# Side-chain changes in a minibinder against a Desulfovibrio glutamine amidotransferase

The target was a glutamine amidotransferase from Desulfovibrio, possibly a single domain of the protein. Its binding site comprised an exposed β-strand and the helices and loops around it. All structures and binding effects described here were computed, and none was measured.

Target sequence: MLPNTGESCPEAQSMGVNALVLSGGDDIGATPLRDASEIVLLRWTASRDLPVLGVCRGLQMLQHYFGGGLDRLDPERHVRARHPLGWMDRKKEMERREINSYHQLGLLPDTLVPELETLALCPEDGSVKVLRARHLPWLGIIWHPEREAVPHPEDLKLFRRHSVLRRAPEVAPAAA

Starting binder, 64 residues: RELTPYGREARAYAEMAREARERGIDVLVVVSINADGPEYARAVEDVEGEFSRPDVPYLLFRVP

Structure prediction before any mutation:
């Protein structure tokens, strides 16, 4: 039972968490109770400036949280595929590595809500592969690092710089 | 023992959360509740962590 207010989340507070990961799953709209719960958790993390990592569907939920829609992409390109990652900043260490792809819904840059910014694209169609919030410690990636045999070092580097592996300054584990 | 696909996913998130904990971060992971019941329940037994009650629509996961 999660409140639909966004001001508090007693379960998350009682567990002492100070970071959030939204994993993959069914499309937004297909599981409305999960959708509503994730919005409550996001509102709570935003109010406390806590880091969030959205993975695949979780990236889509970050866009949805700010009222944005999604784009339907070519499934032959994006479902059960692998393709390169094209960073907007060409000096990024993760430029051009290969990622997995298991999604049909995604984002084109013109669809992105103004609260989010693109960090990386699919070079083949320009769809968003990595985004972050402009004013919150939120990172979204569209691929599934959890489906690789071992954690990819570039994924860990990304999470350390922008998300849930960044050192919490002084509120762990008391972030209740 | 051999892990199911759900067990591998849970293990991967547990390992990320454990590394976060070493950095002073306690991560809450929201995962699908639409996984098959006994197979998913077995996968979470393979991971040392706190999981949500059955009456929530998703499985919350936290490494102690």
């Amino acid at each position: 039972m999660l409140p639909n207010t966004g001001e508090s989340c007693p379960e998350a507070q009682s567990m002492g968490v100070n970071a959030l990961v939204l994993s993959g799953g069914d499309d937004i709209g297909a599981t409305p109770l999960r959708d509503a719960s994730e919005i409550v958790l996001l509102r709570w993390t935003a109010s406390r400036d806590l880091p969030v990592l959205g993975v695949c569907r979780g990236l889509q939920m970050l866009q949805h949280y700010f009222g944005g829609g999604l784009d339907r992409l070519d499934p032959e390109r994006h479902v059960r595929a692998r393709h390169p990652l094209g960073w907007m900043d060409r000096k990024k260490e993760m430029e051009r590595r290969e990622i997995n792809s298991y999604h049909q819904l995604g984002l084109l840059p013109d669809t992105l809500v103004p609260e989010l910014e693109t960090l990386a694209l699919c070079p083949e169609d320009g769809s968003v592969k990595v985004l972050r919030a402009r004013h919150l410690p939120w990172l979204g990636i569209i691929w599934h690092p959890e489906r690789e045999a071992v954690p990819h070092p570039e994924d860990l580097k990304l999470f350390r710089r922008h998300s849930v592996l960044r050192r919490a300054p002084e509120v762990a584990p008391a972030a209740a | 023992r051999e892990l199911t696909p759900y067990g591998r996913e849970a293990r991967a998130y547990a390992e990320m959360a454990r590394e976060a904990r070493e950095r002073g971060i306690d991560v809450l992971v929201v995962v699908s509740i639409n996984a098959d019941g006994p197979e998913y329940a077995r996968a979470v037994e393979d991971v040392e962590g706190e999981f949500s009650r059955p009456d929530v629509p998703y499985l919350l996961f936290r490494v102690p």

Each mutant was made from, and compared with, the best design so far, called the template. Residues belong to the binder unless assigned to the target.

## The first helix and the adjoining strand

The first mutant was Tyr13Asp + Arg62Gln. Tyr13 had lain against target Val21, Ser23 and Glu146, while Arg62 touched target Met15 and Val17 and hydrogen-bonded to the Met15 backbone. Predicted affinity fell sharply, and the binder could not be placed with confidence. Replacing a ring with a carboxylate near target Glu146 was a plausible cause, although the two changes were not separated.

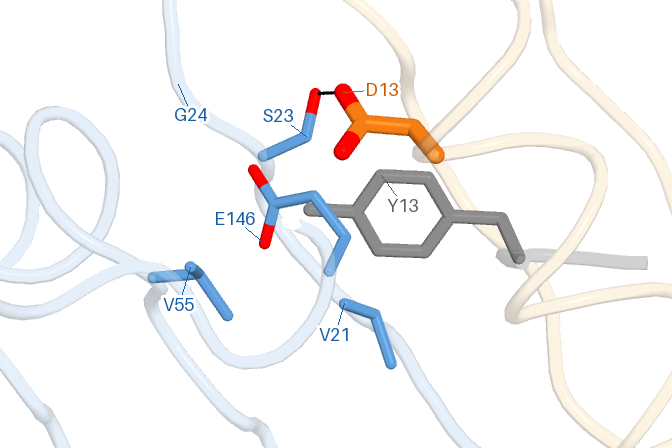
Tyr13Asp near target Val21, Ser23 and Glu146, with the old side chain gray, the new one orange and target residues blue. Here and below, any dashes link polar atoms that lie close in one sampled model; the text counts only contacts that most of the models share.

In Ala12Met + Ile25Ala, the alanine had touched target Glu146, and the isoleucine target Leu165 and Ala168. The predicted effect was favorable, and this mutant became the template. Met12 reached target Pro145 and Pro151 as well as Glu146, whereas Ala25 made little contact. The longer nonpolar side chain probably suited the proline surfaces, but the gain belonged to the pair.

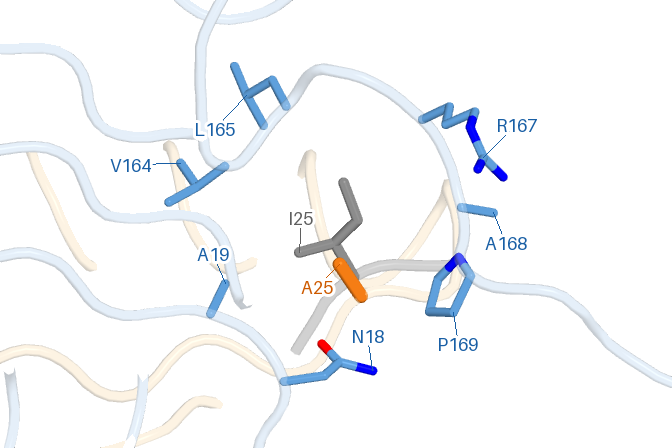
Ile25Ala near target Val164, Leu165 and Ala168.

Leu28Pro replaced a strand residue that contacted target Val17, Leu20 and Leu41 and formed backbone hydrogen bonds with target Ala19 and Val21. The mutant was predicted to bind far more loosely. The binder shifted, and Pro28 retained only the Val17 contact and the Val21 bond. Proline lacks an amide hydrogen, which likely broke the strand pairing.

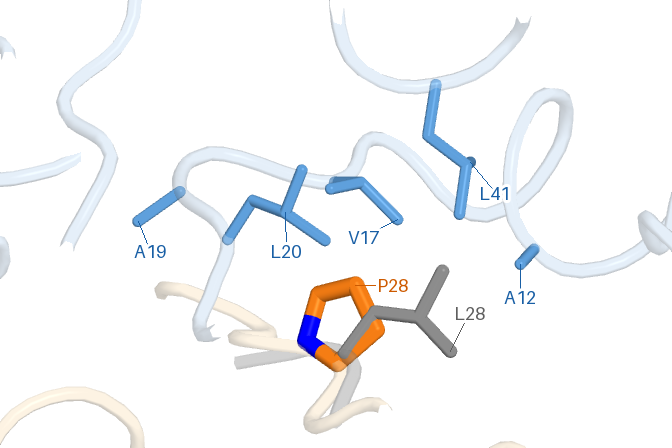
Leu28Pro near target Val17, Ala19, Leu20 and Leu41.

Val31Leu altered a residue that only grazed target Ser23 and Arg34. Modelled affinity rose above that of the template, and Leu31 was kept. The backbones of Leu31 and Ser32 both gained hydrogen bonds to target Arg34, suggesting that leucine helped by repositioning the end of the strand.

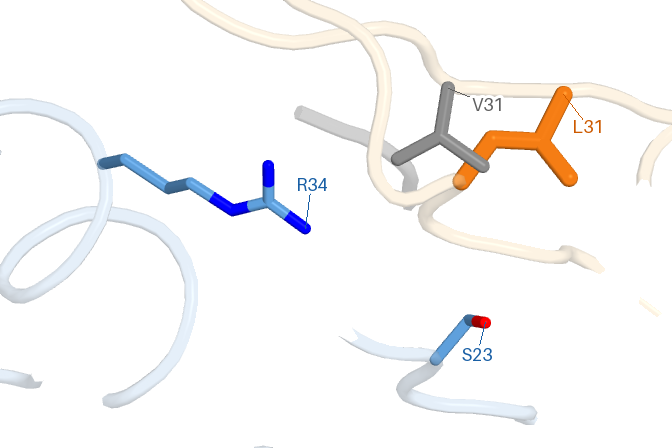
Val31Leu beside target Ser23 and Arg34.

Leu31Thr then replaced this leucine, whose backbone bonded to target Arg34. Predicted affinity dropped steeply, and both new bonds to Arg34 disappeared. Threonine, like valine, branches at the β-carbon, a shape that may have suited this position less well.

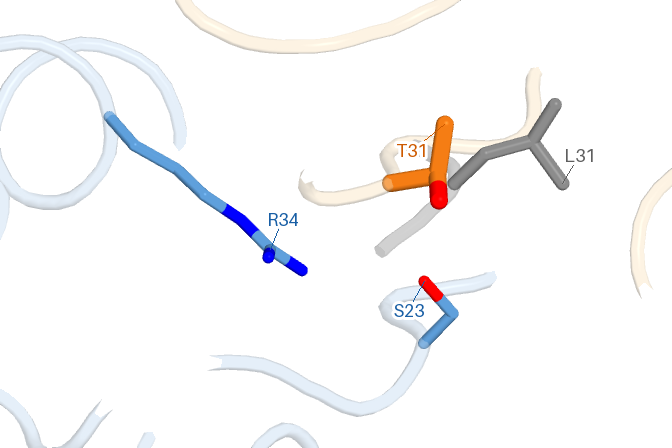
Leu31Thr beside target Ser23 and Arg34.

## The connecting loop and the helices

Gly24Asp changed a loop glycine whose backbone hydrogen-bonded to target Asn18. The computed effect was strongly unfavorable, so the template stood. Asp24 scarcely reached Asn18, and the bond from Leu31 to target Arg34 was also lost. The turn out of the helix may have required a backbone conformation that glycine adopts most easily.

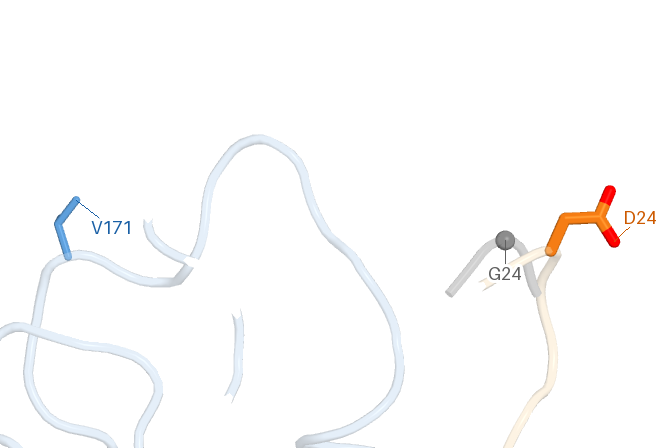
Gly24Asp with target Val171.

Gly49Ala lay in the second helix, at a position with no persistent target contact. The mutant was expected to bind far more tightly and became the template. Ala49 likewise stayed clear of the target, but the binder shifted, bringing Tyr13 against target Glu146 and Met16 against target Pro145 and Glu146. Alanine favors helices more than glycine does, so a steadier fold may have been responsible.

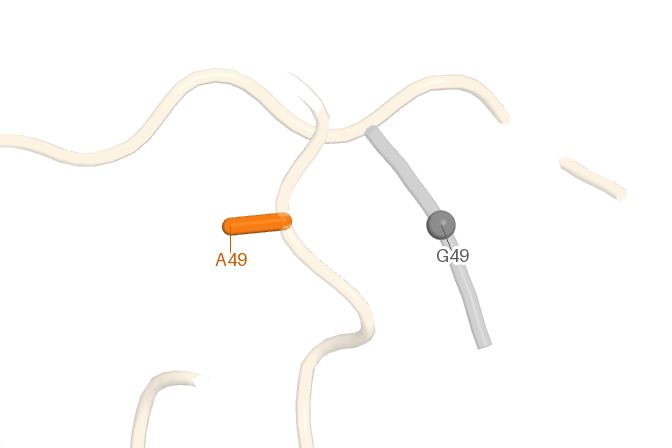
Gly49Ala, with the old binder laid onto the new pose and no target residue close enough to draw.

Glu19Ala removed a carboxylate that formed a salt bridge with target Arg160. Modelled affinity sank far below that of the template. Ala19 still touched the arginine, so the missing charge pair was the likely cause.

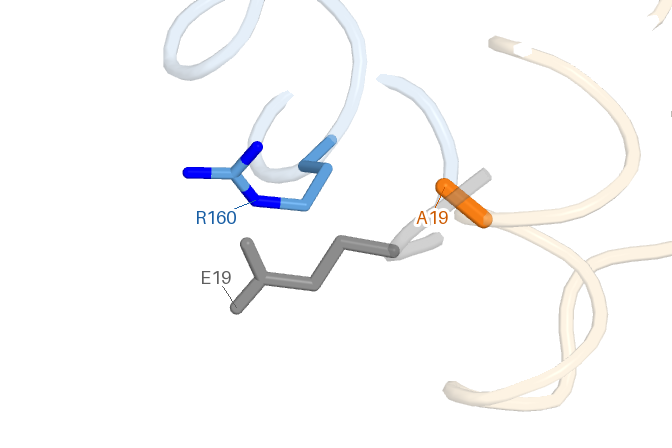
Glu19Ala beside target Arg160.

In Glu50Asp + Leu60Gln, the glutamate had no lasting target contact, and the leucine only brushed target Leu2 and Leu41. Predicted affinity declined sharply. The new residues added no contacts, and the binder shifted, losing those that Tyr13 and Met16 had gained with Gly49Ala. Either a poorer helix former at position 50 or a polar residue at position 60 could have unsettled the fold.

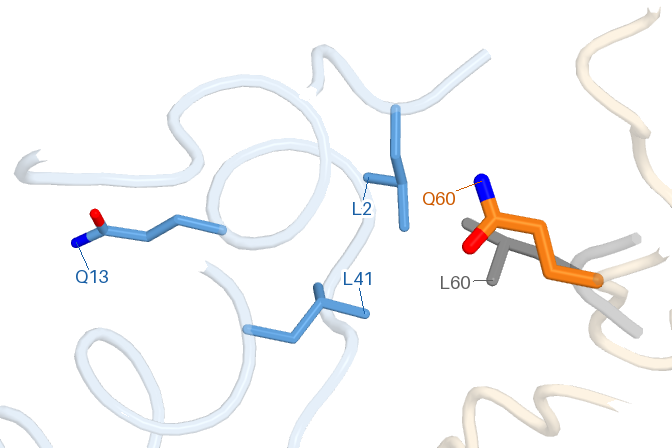
Leu60Gln near target Leu2, Gln13 and Leu41.

Glu22Asp + Arg23Ala + Val29Thr combined three changes. Glu22 had no regular target contact, Arg23 lightly touched target Arg160, Val164 and Arg167, and Val29 rested against target Val21. The predicted effect was favorable, and all three were carried forward. Thr29 kept the Val21 contact, while a shift brought Met12 onto target Pro145 and Phe159, and Val27 onto target Val21. Removing a positive charge near two target arginines may have helped, but no change was tested alone.

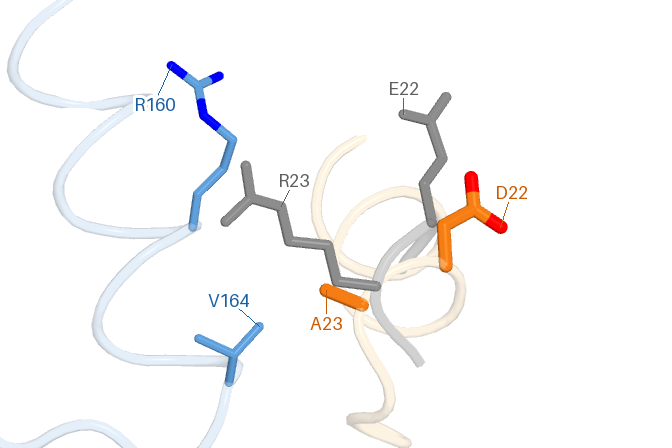
Arg23Ala and Glu22Asp near target Arg160 and Val164.

## The paired strand and its surroundings

In Val27Thr + Tyr58Phe, the valine had contacted target Ala19 and Val21, and the tyrosine had grazed target Met15. The mutant was predicted to bind more loosely than the template. Thr27 kept both contacts, and Phe58 met target Met1 and formed a backbone bond with target Leu2, but Asp26 and Asn34 each lost a contact. A hydroxyl against nonpolar neighbors may have been costly, though either change could have contributed.

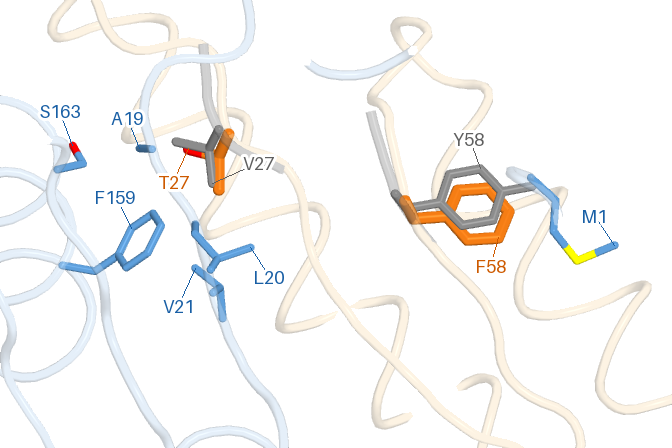
Val27Thr and Tyr58Phe near target Met1, Ala19 and Val21.

Val30Tyr enlarged a residue that touched target Leu22 and Glu38 and paired through its backbone with target Val21 and Ser23. Computed affinity slipped below that of the template. Tyr30 kept the pairing, reached target Arg34, Ser37 and Leu41, and hydrogen-bonded to Ser37, but no longer touched Leu22. Leu28 lost target Leu41 and Phe61 lost target Ser37, suggesting that the ring crowded out its neighbors.

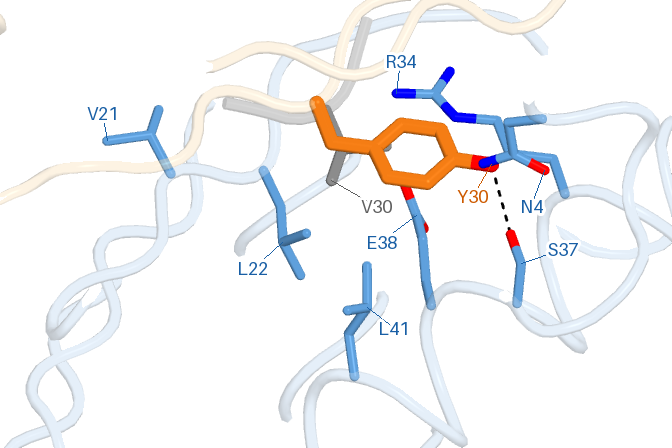
Val30Tyr among target Leu22, Arg34, Ser37, Glu38 and Leu41.

Ala25Tyr replaced a loop alanine in contact with target Val164. Predicted affinity held roughly steady, and the template was unchanged. Tyr25 touched target Ala19, Pro51, Phe159 and Arg167 and bonded to the backbone of target Leu165 and Arg167. However, Met12, Tyr13 and Met16 all lost target Phe159, so gains and losses may have cancelled.

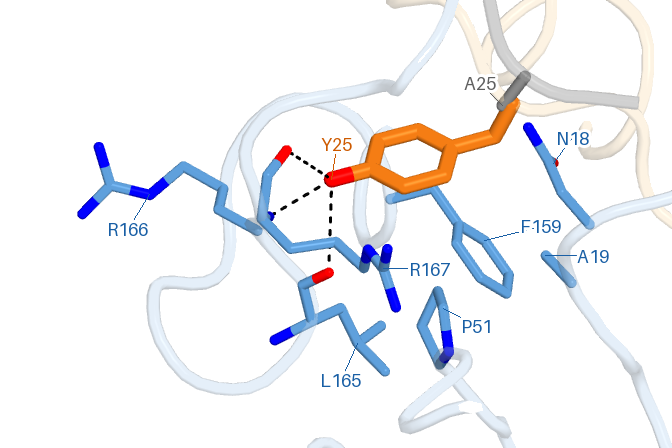
Ala25Tyr near target Ala19, Pro51, Phe159 and Arg167.

In Tyr13Gly + Val63Gln + Pro64Trp, the tyrosine had covered target Val21, Ser23, Val55 and Phe159, the valine had touched target Thr31, and the proline had no stable contact. The predicted effect was unfavorable. Gln63 still met Thr31, while neither Gly13 nor Trp64 engaged the target. Loss of the ring was the likeliest explanation, consistent with the earlier Tyr13Asp mutant, although neither isolated this position.

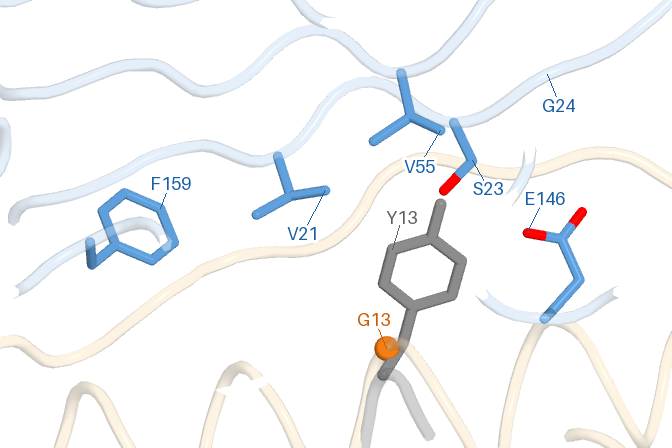
Tyr13Gly near target Val21, Ser23, Val55 and Phe159.

Val27Ser + Pro64Ile changed the valine lying against target Ala19 and Val21, together with the terminal proline, which lay free of the target. Binding was expected to be weaker than for the template. Ser27 retained only Ala19, and Ile64 made no lasting contact. As with threonine, a polar side chain probably suited this nonpolar spot poorly.

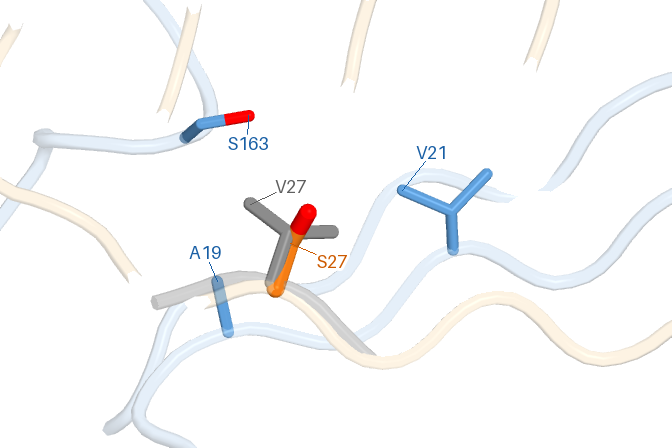
Val27Ser near target Ala19, Val21 and Ser163.

Ala25His returned to the alanine beside target Val164. Modelled affinity stayed about level, and alanine was retained. His25 touched the same valine, while Asp26 lost its contact with target Val17. Together with the tyrosine result, this suggested that the position accepted bulk without benefiting from it.

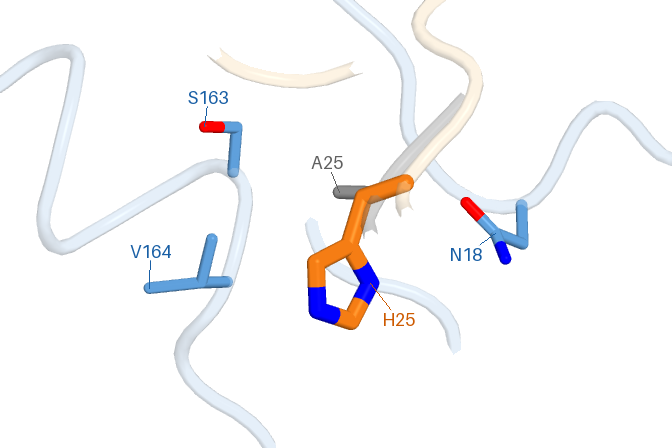
Ala25His near target Asn18, Ser163 and Val164.

## The resulting interface

The best design carried Ala12Met + Glu22Asp + Arg23Ala + Ile25Ala + Val29Thr + Val31Leu + Gly49Ala. Its interface was modelled with confidence, and it was predicted to bind far better than the starting binder.

Final sequence: RELTPYGREARMYAEMAREARDAGADVLTVLSINADGPEYARAVEDVEAEFSRPDVPYLLFRVP

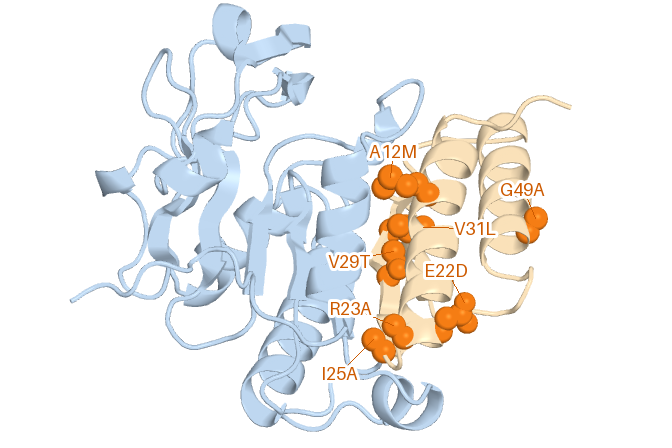
The final complex, with the target pale blue, the binder pale orange and side chains that differ from the start as orange spheres.

The predictions favored a binder strand paired through Asp26, Leu28 and Val30 with the target backbone from Asn18 to Ser23. Along it, they favored nonpolar side chains: valine at 27, leucine at 28, a compact valine at 30, and leucine at 31, where the strand approached target Arg34. On the first helix, Met12, Tyr13 and Met16 covered the hydrophobic surface around target Phe159, and position 19 needed an acidic side chain for target Arg160. Glycine was preferred at loop position 24 and alanine at helical position 49, while larger residues at 25 offered no advantage.

The predictions argued against proline at 28, a bulky ring at 30 and threonine at 31. Less certainly, because these changes came in combinations, they disfavored losing the ring at 13, polar residues at 27 or 60, and a positive charge at 23, near the target's arginines.